Client: What is the target, and where does the binder sit?

Consultant: It is a GNAT family acetyltransferase from Barrientosiimonas, possibly one domain of the protein. The binder, a nanobody, covers a largely helical patch bordered by strands and loops.

Client: Here are the sequences, each numbered sequentially, without an antibody numbering scheme.

Target: MSDVTPTPDAAVRTARVTDAPDMGVLQAQAWHHDYSGTLPQDVLAELSPDLFTATWQASLQDPPSTVHRALVATEADRVVGLAAIGPTDEPGVGELLVLTVDPSARRRGHGSRLLNAAVDTLRANDFREIRAWVPATDEQTRTFLQAAGVAPDGAFRDRELGSSPDLLREVRLVAGIVDE

Starting nanobody: EVQLVESGGGLVQPGGSLRLSCAASGVTSPNASMGWFRQAPGKGREFVATHPGYSSPGRTNYADSVKGRFTISRDNAGNSVYLQMNSLRAEDTAVYYCLFRIFSDLPNFDINDYWGQGTQVTVSS

Here is the predicted structure of the unmutated complex.
Amino acid sequence: MSDVTPTPDAAVRTARVTDAPDMGVLQAQAWHHDYSGTLPQDVLAELSPDLFTATWQASLQDPPSTVHRALVATEADRVVGLAAIGPTDEPGVGELLVLTVDPSARRRGHGSRLLNAAVDTLRANDFREIRAWVPATDEQTRTFLQAAGVAPDGAFRDRELGSSPDLLREVRLVAGIVDE
Amino acid sequence: EVQLVESGGGLVQPGGSLRLSCAASGVTSPNASMGWFRQAPGKGREFVATHPGYSSPGRTNYADSVKGRFTISRDNAGNSVYLQMNSLRAEDTAVYYCLFRIFSDLPNFDINDYWGQGTQVTVSS
């Protein structure tokens, strides 16, 4: 509220293909920061800025559908967060596909601005519900989403990655995004 | 859907060589990595080697137990992966599984491992 800093510039916008290198670096840093204790080493060894950059370039150049949208959060012109949304196989239900904020820029409202923009975009495309799958061990993301009203509905899924002896459990969080 | 066809396993004497092949069909991603894992009886699945996709300029990775003896390579199209196994030892005996690791096309980045049915490698005198 009383902000003396001249940064009018915490903003969210649609991602551009030219953002892909910044998005790639950001996502690799966040994954290593958040998941190094969870993912097998053979998986982590492949999660590089170059992998994520190439993947974002492809998706931004040729989006899977007209409903898919990638968003970036900025401080001034620096990309400090990203999110993406898309449809599900259930009519009226959209998905928050990724929500990531640079670890060094967390707790400055970027996550909330990205989530609000994602919800607004889904709402504008007539979606009534937003869903997200979150690793059960990612307490930080689950706590953030729950504080924003996106809460577990009891669904989960398990997957096996690489050499890990344990299944990776993800839980589903959901919220209605229309009035009443 | 991804389908994987493996070949090249068999019985070989210690010190010998084998070349495993795996071809992926169906949808492929330029960022998919391909590789090999193995599982000996009564043991967990063990990483052997991976080769990243051509549009992702990362590097090949090997388990320490196979470095210098095994070489992974990939064809120009990126849909087939090969494992040249030299100087084979009894402890290399296992079922070898081809891995096709898709990093989902963004914006939904996710990691999905697809596995072949396996090919038996037996190193025995």

Consultant: All structures and binding outcomes here are computed, not measured. Mutations are always in the nanobody, and each round is compared with the parent, the best design so far.

Client: How does Ser33→Lys fare?

Consultant: It gives a large predicted loss. Ser33 in CDR1 hydrogen-bonds to the target's Glu46, whereas the lysine variant has no reliable pose. The charge looks suitable, but lysine may be too long for this spot.

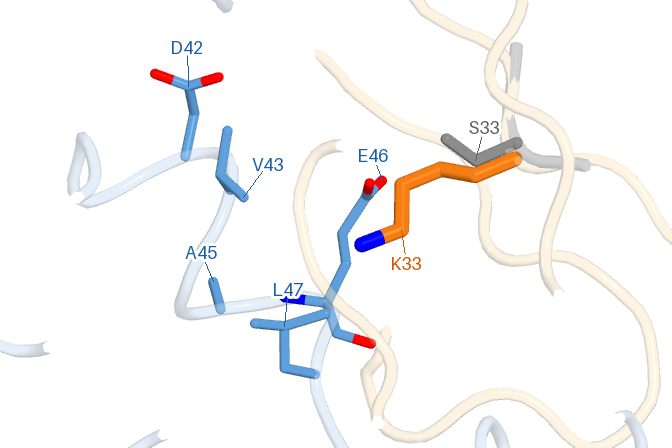
Ser33→Lys overlaid on the parent's pose near target Asp42 and Glu46, with the old side chain gray, the new one orange and target residues blue. Only one of the repeated predictions is pictured each time, with dashes for its possible hydrogen bonds; the text goes by what most predictions agree on, which may be fewer bonds.

Client: And Arg101→Lys + Asp113→Ser, in CDR3?

Consultant: The pair comes out far behind in the prediction, with no dependable placement. In the parent, Arg101 forms salt bridges with the target's Asp42 and Glu46, and Asp113 hydrogen-bonds to the backbone of its Gly162. Lysine keeps the charge but lacks arginine's broad hydrogen-bonding head, though either mutation could be responsible.

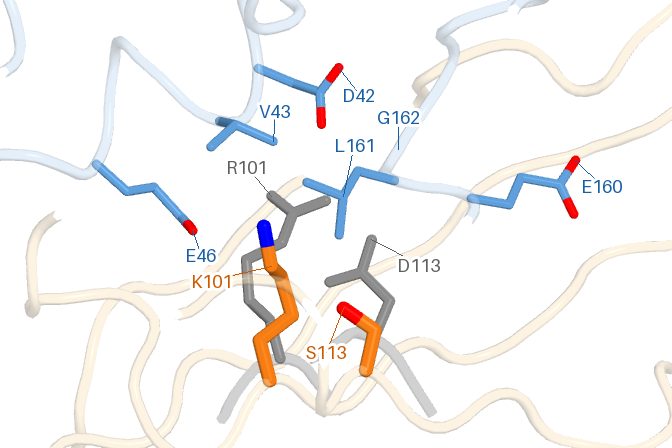
Arg101→Lys + Asp113→Ser on the parent's pose, near target Asp42, Glu46 and Gly162.

Client: What about Phe103→Tyr + Asp110→His?

Consultant: The modelled interface deteriorates sharply, leaving the pose uncertain. The parent's Phe103 rests against target Glu46, Leu47 and Leu51, and its Asp110 pairs with target Arg159. A hydroxyl beside leucines and a lost negative charge are both plausible costs.

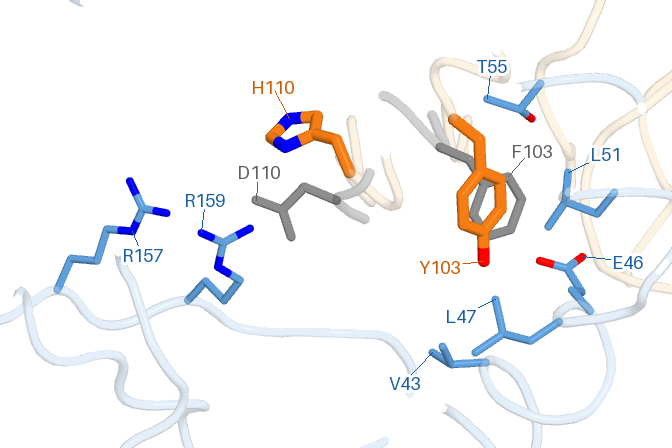
Phe103→Tyr + Asp110→His on the parent's pose, near target Leu47, Leu51 and Arg159.

Client: What does Phe109→His do?

Consultant: It is predicted to bind more weakly. Phe109 in CDR3 nestles among the target's Trp31, Leu47, Leu51 and Phe52. The variant cannot be placed with confidence, and a smaller, polar ring probably suits those greasy neighbors poorly.

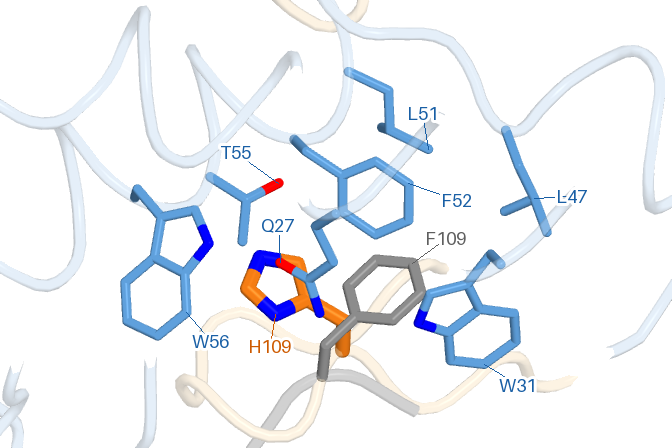
Phe109→His beside target Trp31, Leu47, Leu51 and Phe52.

Client: How about Ile111→Val + Asp113→Ser?

Consultant: That brings a large predicted loss and no settled pose. Ile111 in CDR3 leans on target Trp31 and Leu47. Valine may fall short of them, but the simultaneous change to Asp113 clouds the cause.

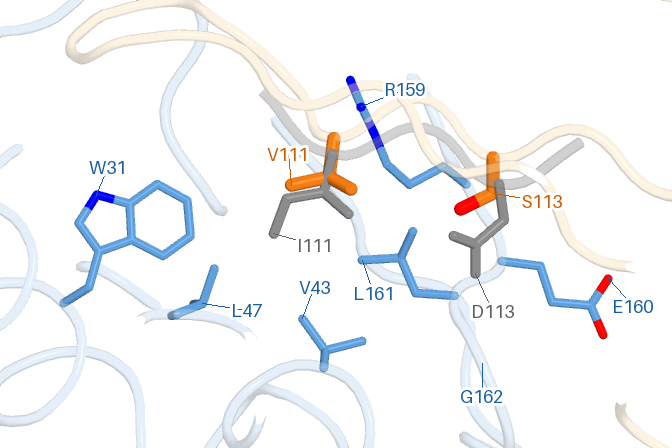
Ile111→Val + Asp113→Ser on the parent's pose, near target Trp31, Leu47 and Gly162.

Client: And Arg101→His alone?

Consultant: Binding is predicted to be much weaker. There is no trustworthy pose, but histidine, shorter and mostly neutral, is unlikely to replace arginine's bridges to the target's Asp42 and Glu46.

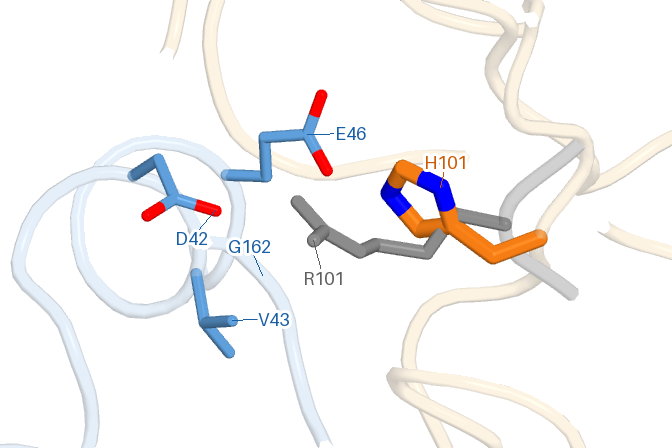
Arg101→His on the parent's pose, near target Asp42, Val43 and Glu46.

Client: What happens with Ser104→Tyr + Asn108→Asp?

Consultant: It falls far behind in the prediction, its position unresolved. In the parent's CDR3, Ser104 only grazes target Thr55, and Asn108 lies against target Leu97. Added bulk at the first, or charge beside a leucine at the second, might explain it.

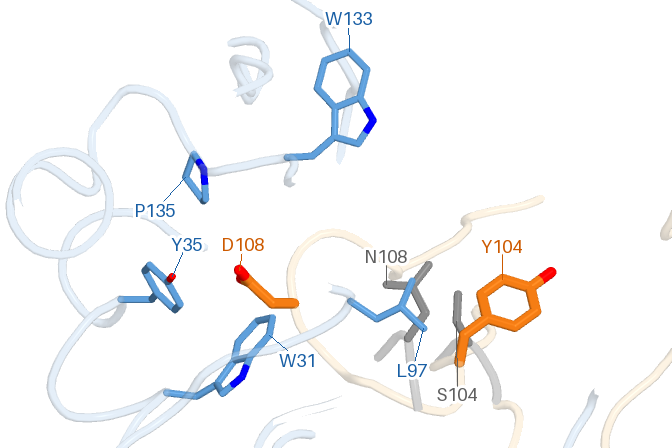
Ser104→Tyr + Asn108→Asp on the parent's pose, near target Trp31, Tyr35 and Leu97.

Client: And Ile111→Ala?

Consultant: The predicted loss is large, with no convincing pose. This isolates the position: a methyl group presumably cannot fill the space isoleucine occupies against the target's Trp31 and Leu47.

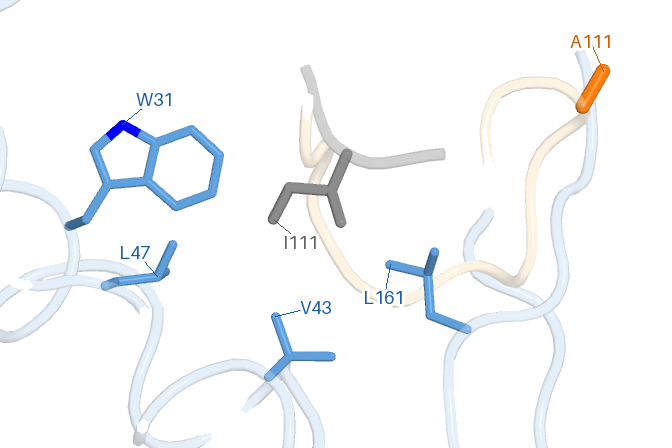
Ile111→Ala on the parent's pose, near target Trp31 and Leu47.

Client: What of Ser56→Asp + Pro107→Gln?

Consultant: The modelled interface improves, and this becomes the parent. Ser56 in CDR2 skims target Asp50 and Leu51, while aspartate makes no lasting contact. In CDR3, Gln107 keeps proline's contacts with target Trp56 and Leu97 but drops Pro64 and His68. These contacts don't explain the gain, and neither mutation can be credited alone.

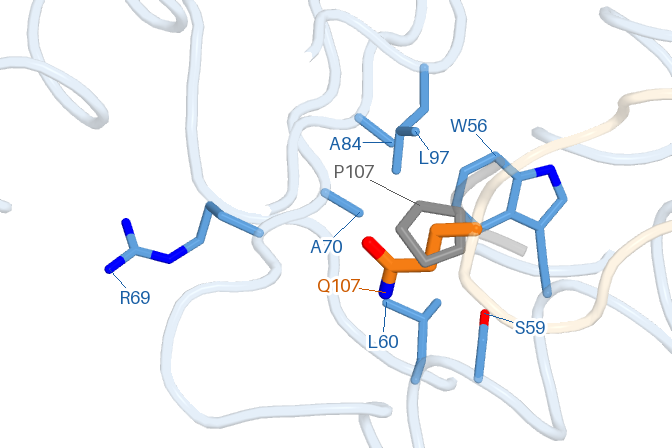
Pro107→Gln beside target Trp56, Ser59 and Leu97.

Client: How does Pro30→Ser + Gln107→Pro + Phe109→Pro do?

Consultant: It is predicted to bind far more weakly and has no clear pose. Pro30 in CDR1 has no steady contact to lose, and position 107 merely reverts. I suspect the loss of Phe109's ring, which in this parent meets target Gln27, Trp31 and Phe52.

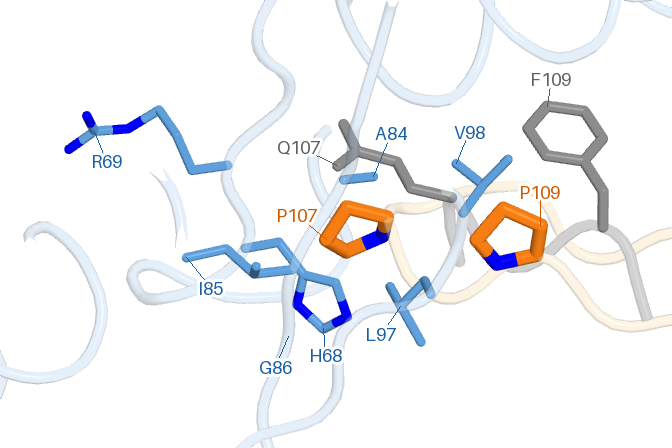
Gln107→Pro + Phe109→Pro on the parent's pose, near target His68, Ala84 and Leu97.

Client: And Ser33→Tyr + Phe103→His + Gln107→Ala?

Consultant: The prediction puts it far behind, without a credible placement. The mutations alter Ser33's hydrogen bond partnering of target Glu46, make the ring beside Leu47 and Leu51 polar, and shorten the side chain facing Trp56 and Leu97. Any could contribute.

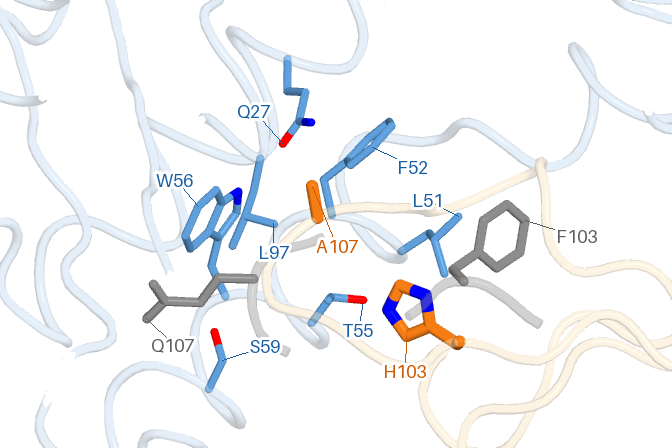
Phe103→His + Gln107→Ala on the parent's pose, near target Leu51, Trp56 and Leu97.

Client: What about Asn31→Ile + Asp56→Ser + Asn108→Tyr?

Consultant: That is a predicted gain, and all three carry forward. Where Asn108 touches only target Leu97, tyrosine also reaches Trp56, Ser59, Pro64, His68, Arg69 and Ala84. Ile31 in CDR1 meets target Ala54 and Thr55, where asparagine has no steady partner, and the restored Ser56 stays disengaged. The pose shifts, and Ser104 settles against target Thr55. Broader packing probably helps, though the credit cannot be divided.

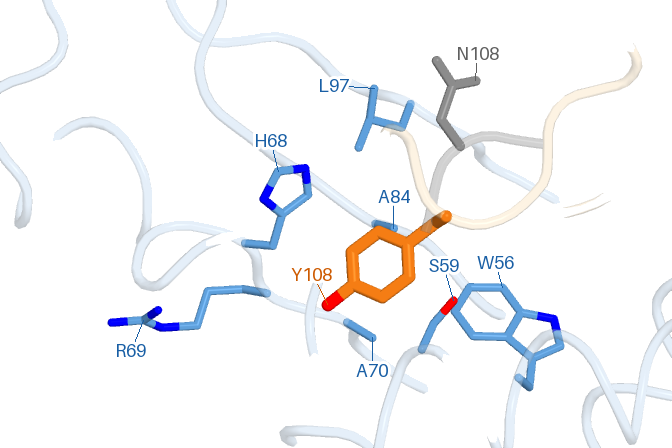
Asn108→Tyr among target Trp56, His68, Arg69, Ala84 and Leu97.

Client: And Asp113→Gly?

Consultant: The modelled interface deteriorates badly, and the pose becomes doubtful. Asp113 lies against the target's Leu161 and hydrogen-bonds to its Gly162 backbone. Glycine has no side chain to hold that loop and may also loosen CDR3.

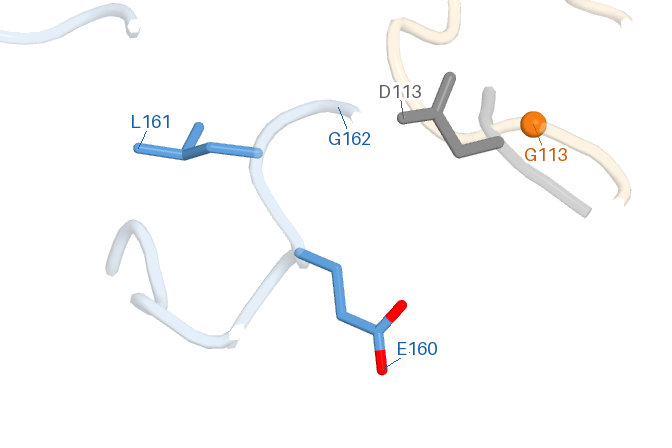
Asp113→Gly beside target Glu160, Leu161 and Gly162.

Client: What follows from Pro57→Ser + Gln107→Pro + Tyr108→Pro?

Consultant: A large predicted loss. Pro107 adds target Trp56, Ala84 and Val98 to glutamine's Leu97 contact, but Pro108 retains only Leu97 from tyrosine's wide footprint. In CDR2, Pro57 covers target Asp50, Leu51 and Ala54, whereas serine just brushes Asp50. Phe103 also loses target Leu47, and Ser104 loses Thr55. The lost packing seems to outweigh the new.

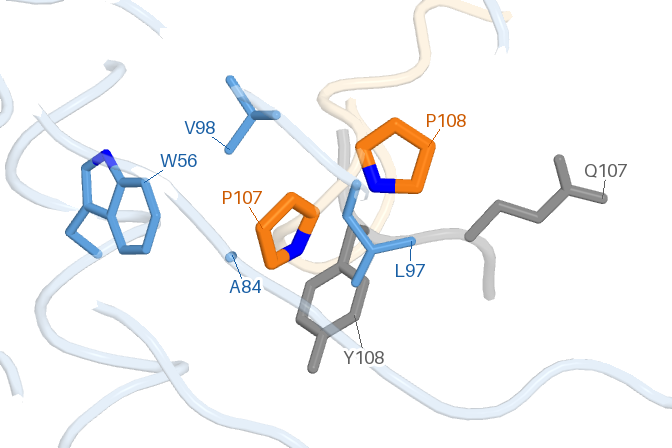
Gln107→Pro + Tyr108→Pro near target Trp56, Ala84, Leu97 and Val98, with the parent laid onto the new pose.

Client: How does Leu106→Gln fare?

Consultant: It is predicted to bind more tightly and becomes the parent. Leu106 in CDR3 by now hardly reaches target Pro64 and His68, while Gln106 hydrogen-bonds to His68 through its own backbone. Tyr108 gives up target Pro64 but gains Ala70 and a hydrogen bond to the Arg69 backbone. The benefit may therefore come from the loop reseating itself.

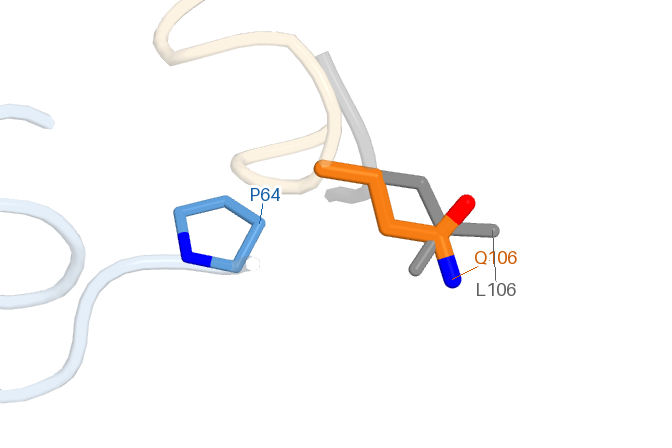
Leu106→Gln beside target Pro64.

Client: And Ile31→Ser + Phe103→Ile + Asp105→Ser?

Consultant: It comes out behind in the prediction. Ile103 keeps phenylalanine's partners, and Ser105, unlike the unengaged aspartate, hydrogen-bonds to target Gln27 and Thr55 and touches Phe52 and Trp56. As the pose shifts, Gln106 gains a hydrogen bond to target Ser59, and Tyr108 a backbone one to Leu97. However, Ser31 loses target Ala54 and Thr55, and Tyr108 loses Trp56, Ser59 and His68. The new hydrogen bonds apparently do not repay that packing.

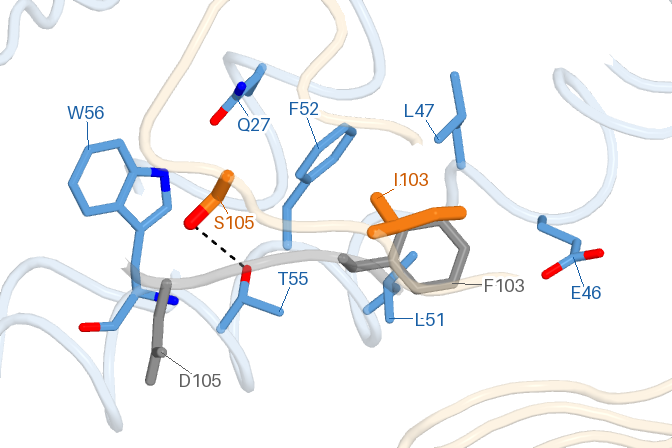
Phe103→Ile + Asp105→Ser near target Gln27, Leu47, Leu51, Thr55 and Trp56.

Client: What about Arg101→Asn + Phe109→Tyr + Asp113→Thr?

Consultant: Predicted binding is much weaker, and no pose is reliable. Arg101 loses its charge opposite target Asp42 and Glu46, Phe109 acquires a hydroxyl near Trp31, Phe52 and Thr55, and Asp113 loses its carboxylate beside Gly162. All three positions also prove sensitive when mutated singly.

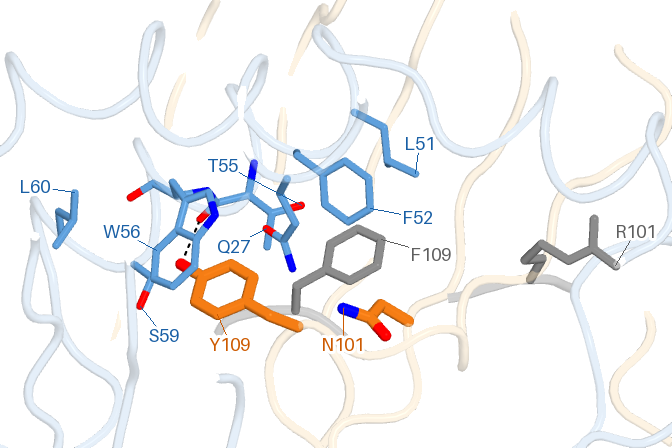
Arg101→Asn + Phe109→Tyr, with target Gln27, Phe52, Thr55 and Trp56 drawn.

Client: And Pro57→Tyr + Arg101→Tyr + Asp110→Lys?

Consultant: The modelled interface deteriorates severely, with no secure placement. Tyrosine may crowd Pro57's site at target Asp50, Leu51 and Ala54. The other mutations remove the charge facing target Asp42 and Glu46 and reverse the one facing Arg159, which probably matters too.

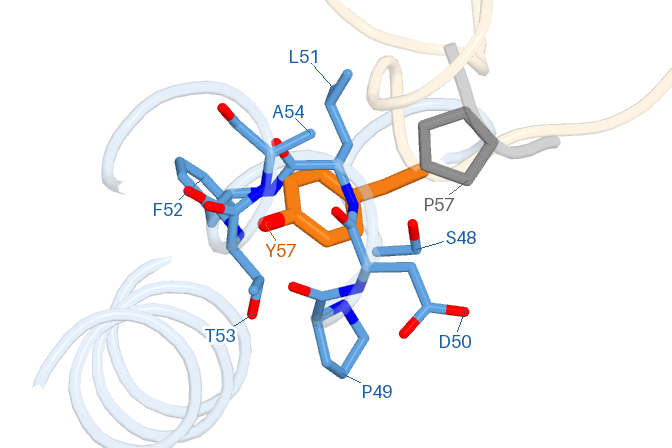
Pro57→Tyr on the parent's pose, near target Asp50, Leu51 and Ala54.

Client: Which design is best overall?

Consultant: The one carrying Asn31→Ile + Leu106→Gln + Pro107→Gln + Asn108→Tyr. It comes out far ahead of the start in the prediction, with a confidently modelled interface.

Its sequence is: EVQLVESGGGLVQPGGSLRLSCAASGVTSPIASMGWFRQAPGKGREFVATHPGYSSPGRTNYADSVKGRFTISRDNAGNSVYLQMNSLRAEDTAVYYCLFRIFSDQQYFDINDYWGQGTQVTVSS

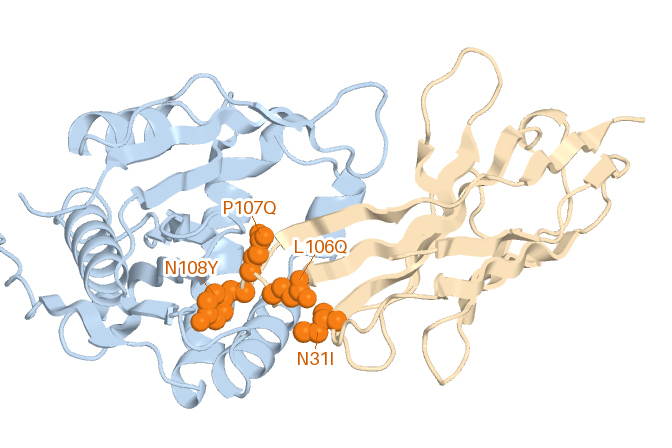
The whole final complex, with the target pale blue, the nanobody pale orange and side chains differing from the start as orange spheres.

Client: So what does this target want from a binder?

Consultant: The predictions favor hydrophobic packing flanked by matched charges. Single mutations give the firmest support: Arg101 facing the target's Asp42 and Glu46, Phe109 against its Trp31 and Phe52, Ile111 against its Leu47, Asp113 at its Gly162 backbone, and small Ser33 beside its Glu46. Glutamine is preferred to leucine at binder position 106, near target His68.

Combined mutations suggest, less certainly, a large aromatic at binder position 108 spanning target Trp56, His68 and Leu97. They also favor Ile31 and Pro57 near target Ala54, nonpolar Phe103 against its Leu51, and acidic Asp110 opposite its Arg159. The binder's framework residues Phe37, Arg45, Phe47 and Trp115 contact target Asp42 or the loop from Glu160 to Ser164, but remain untested.

The predictions argue against shrinking the hydrophobic anchors or making them polar, disturbing the salt bridges, enlarging Ser33, and trading broad packing for extra hydrogen bonds.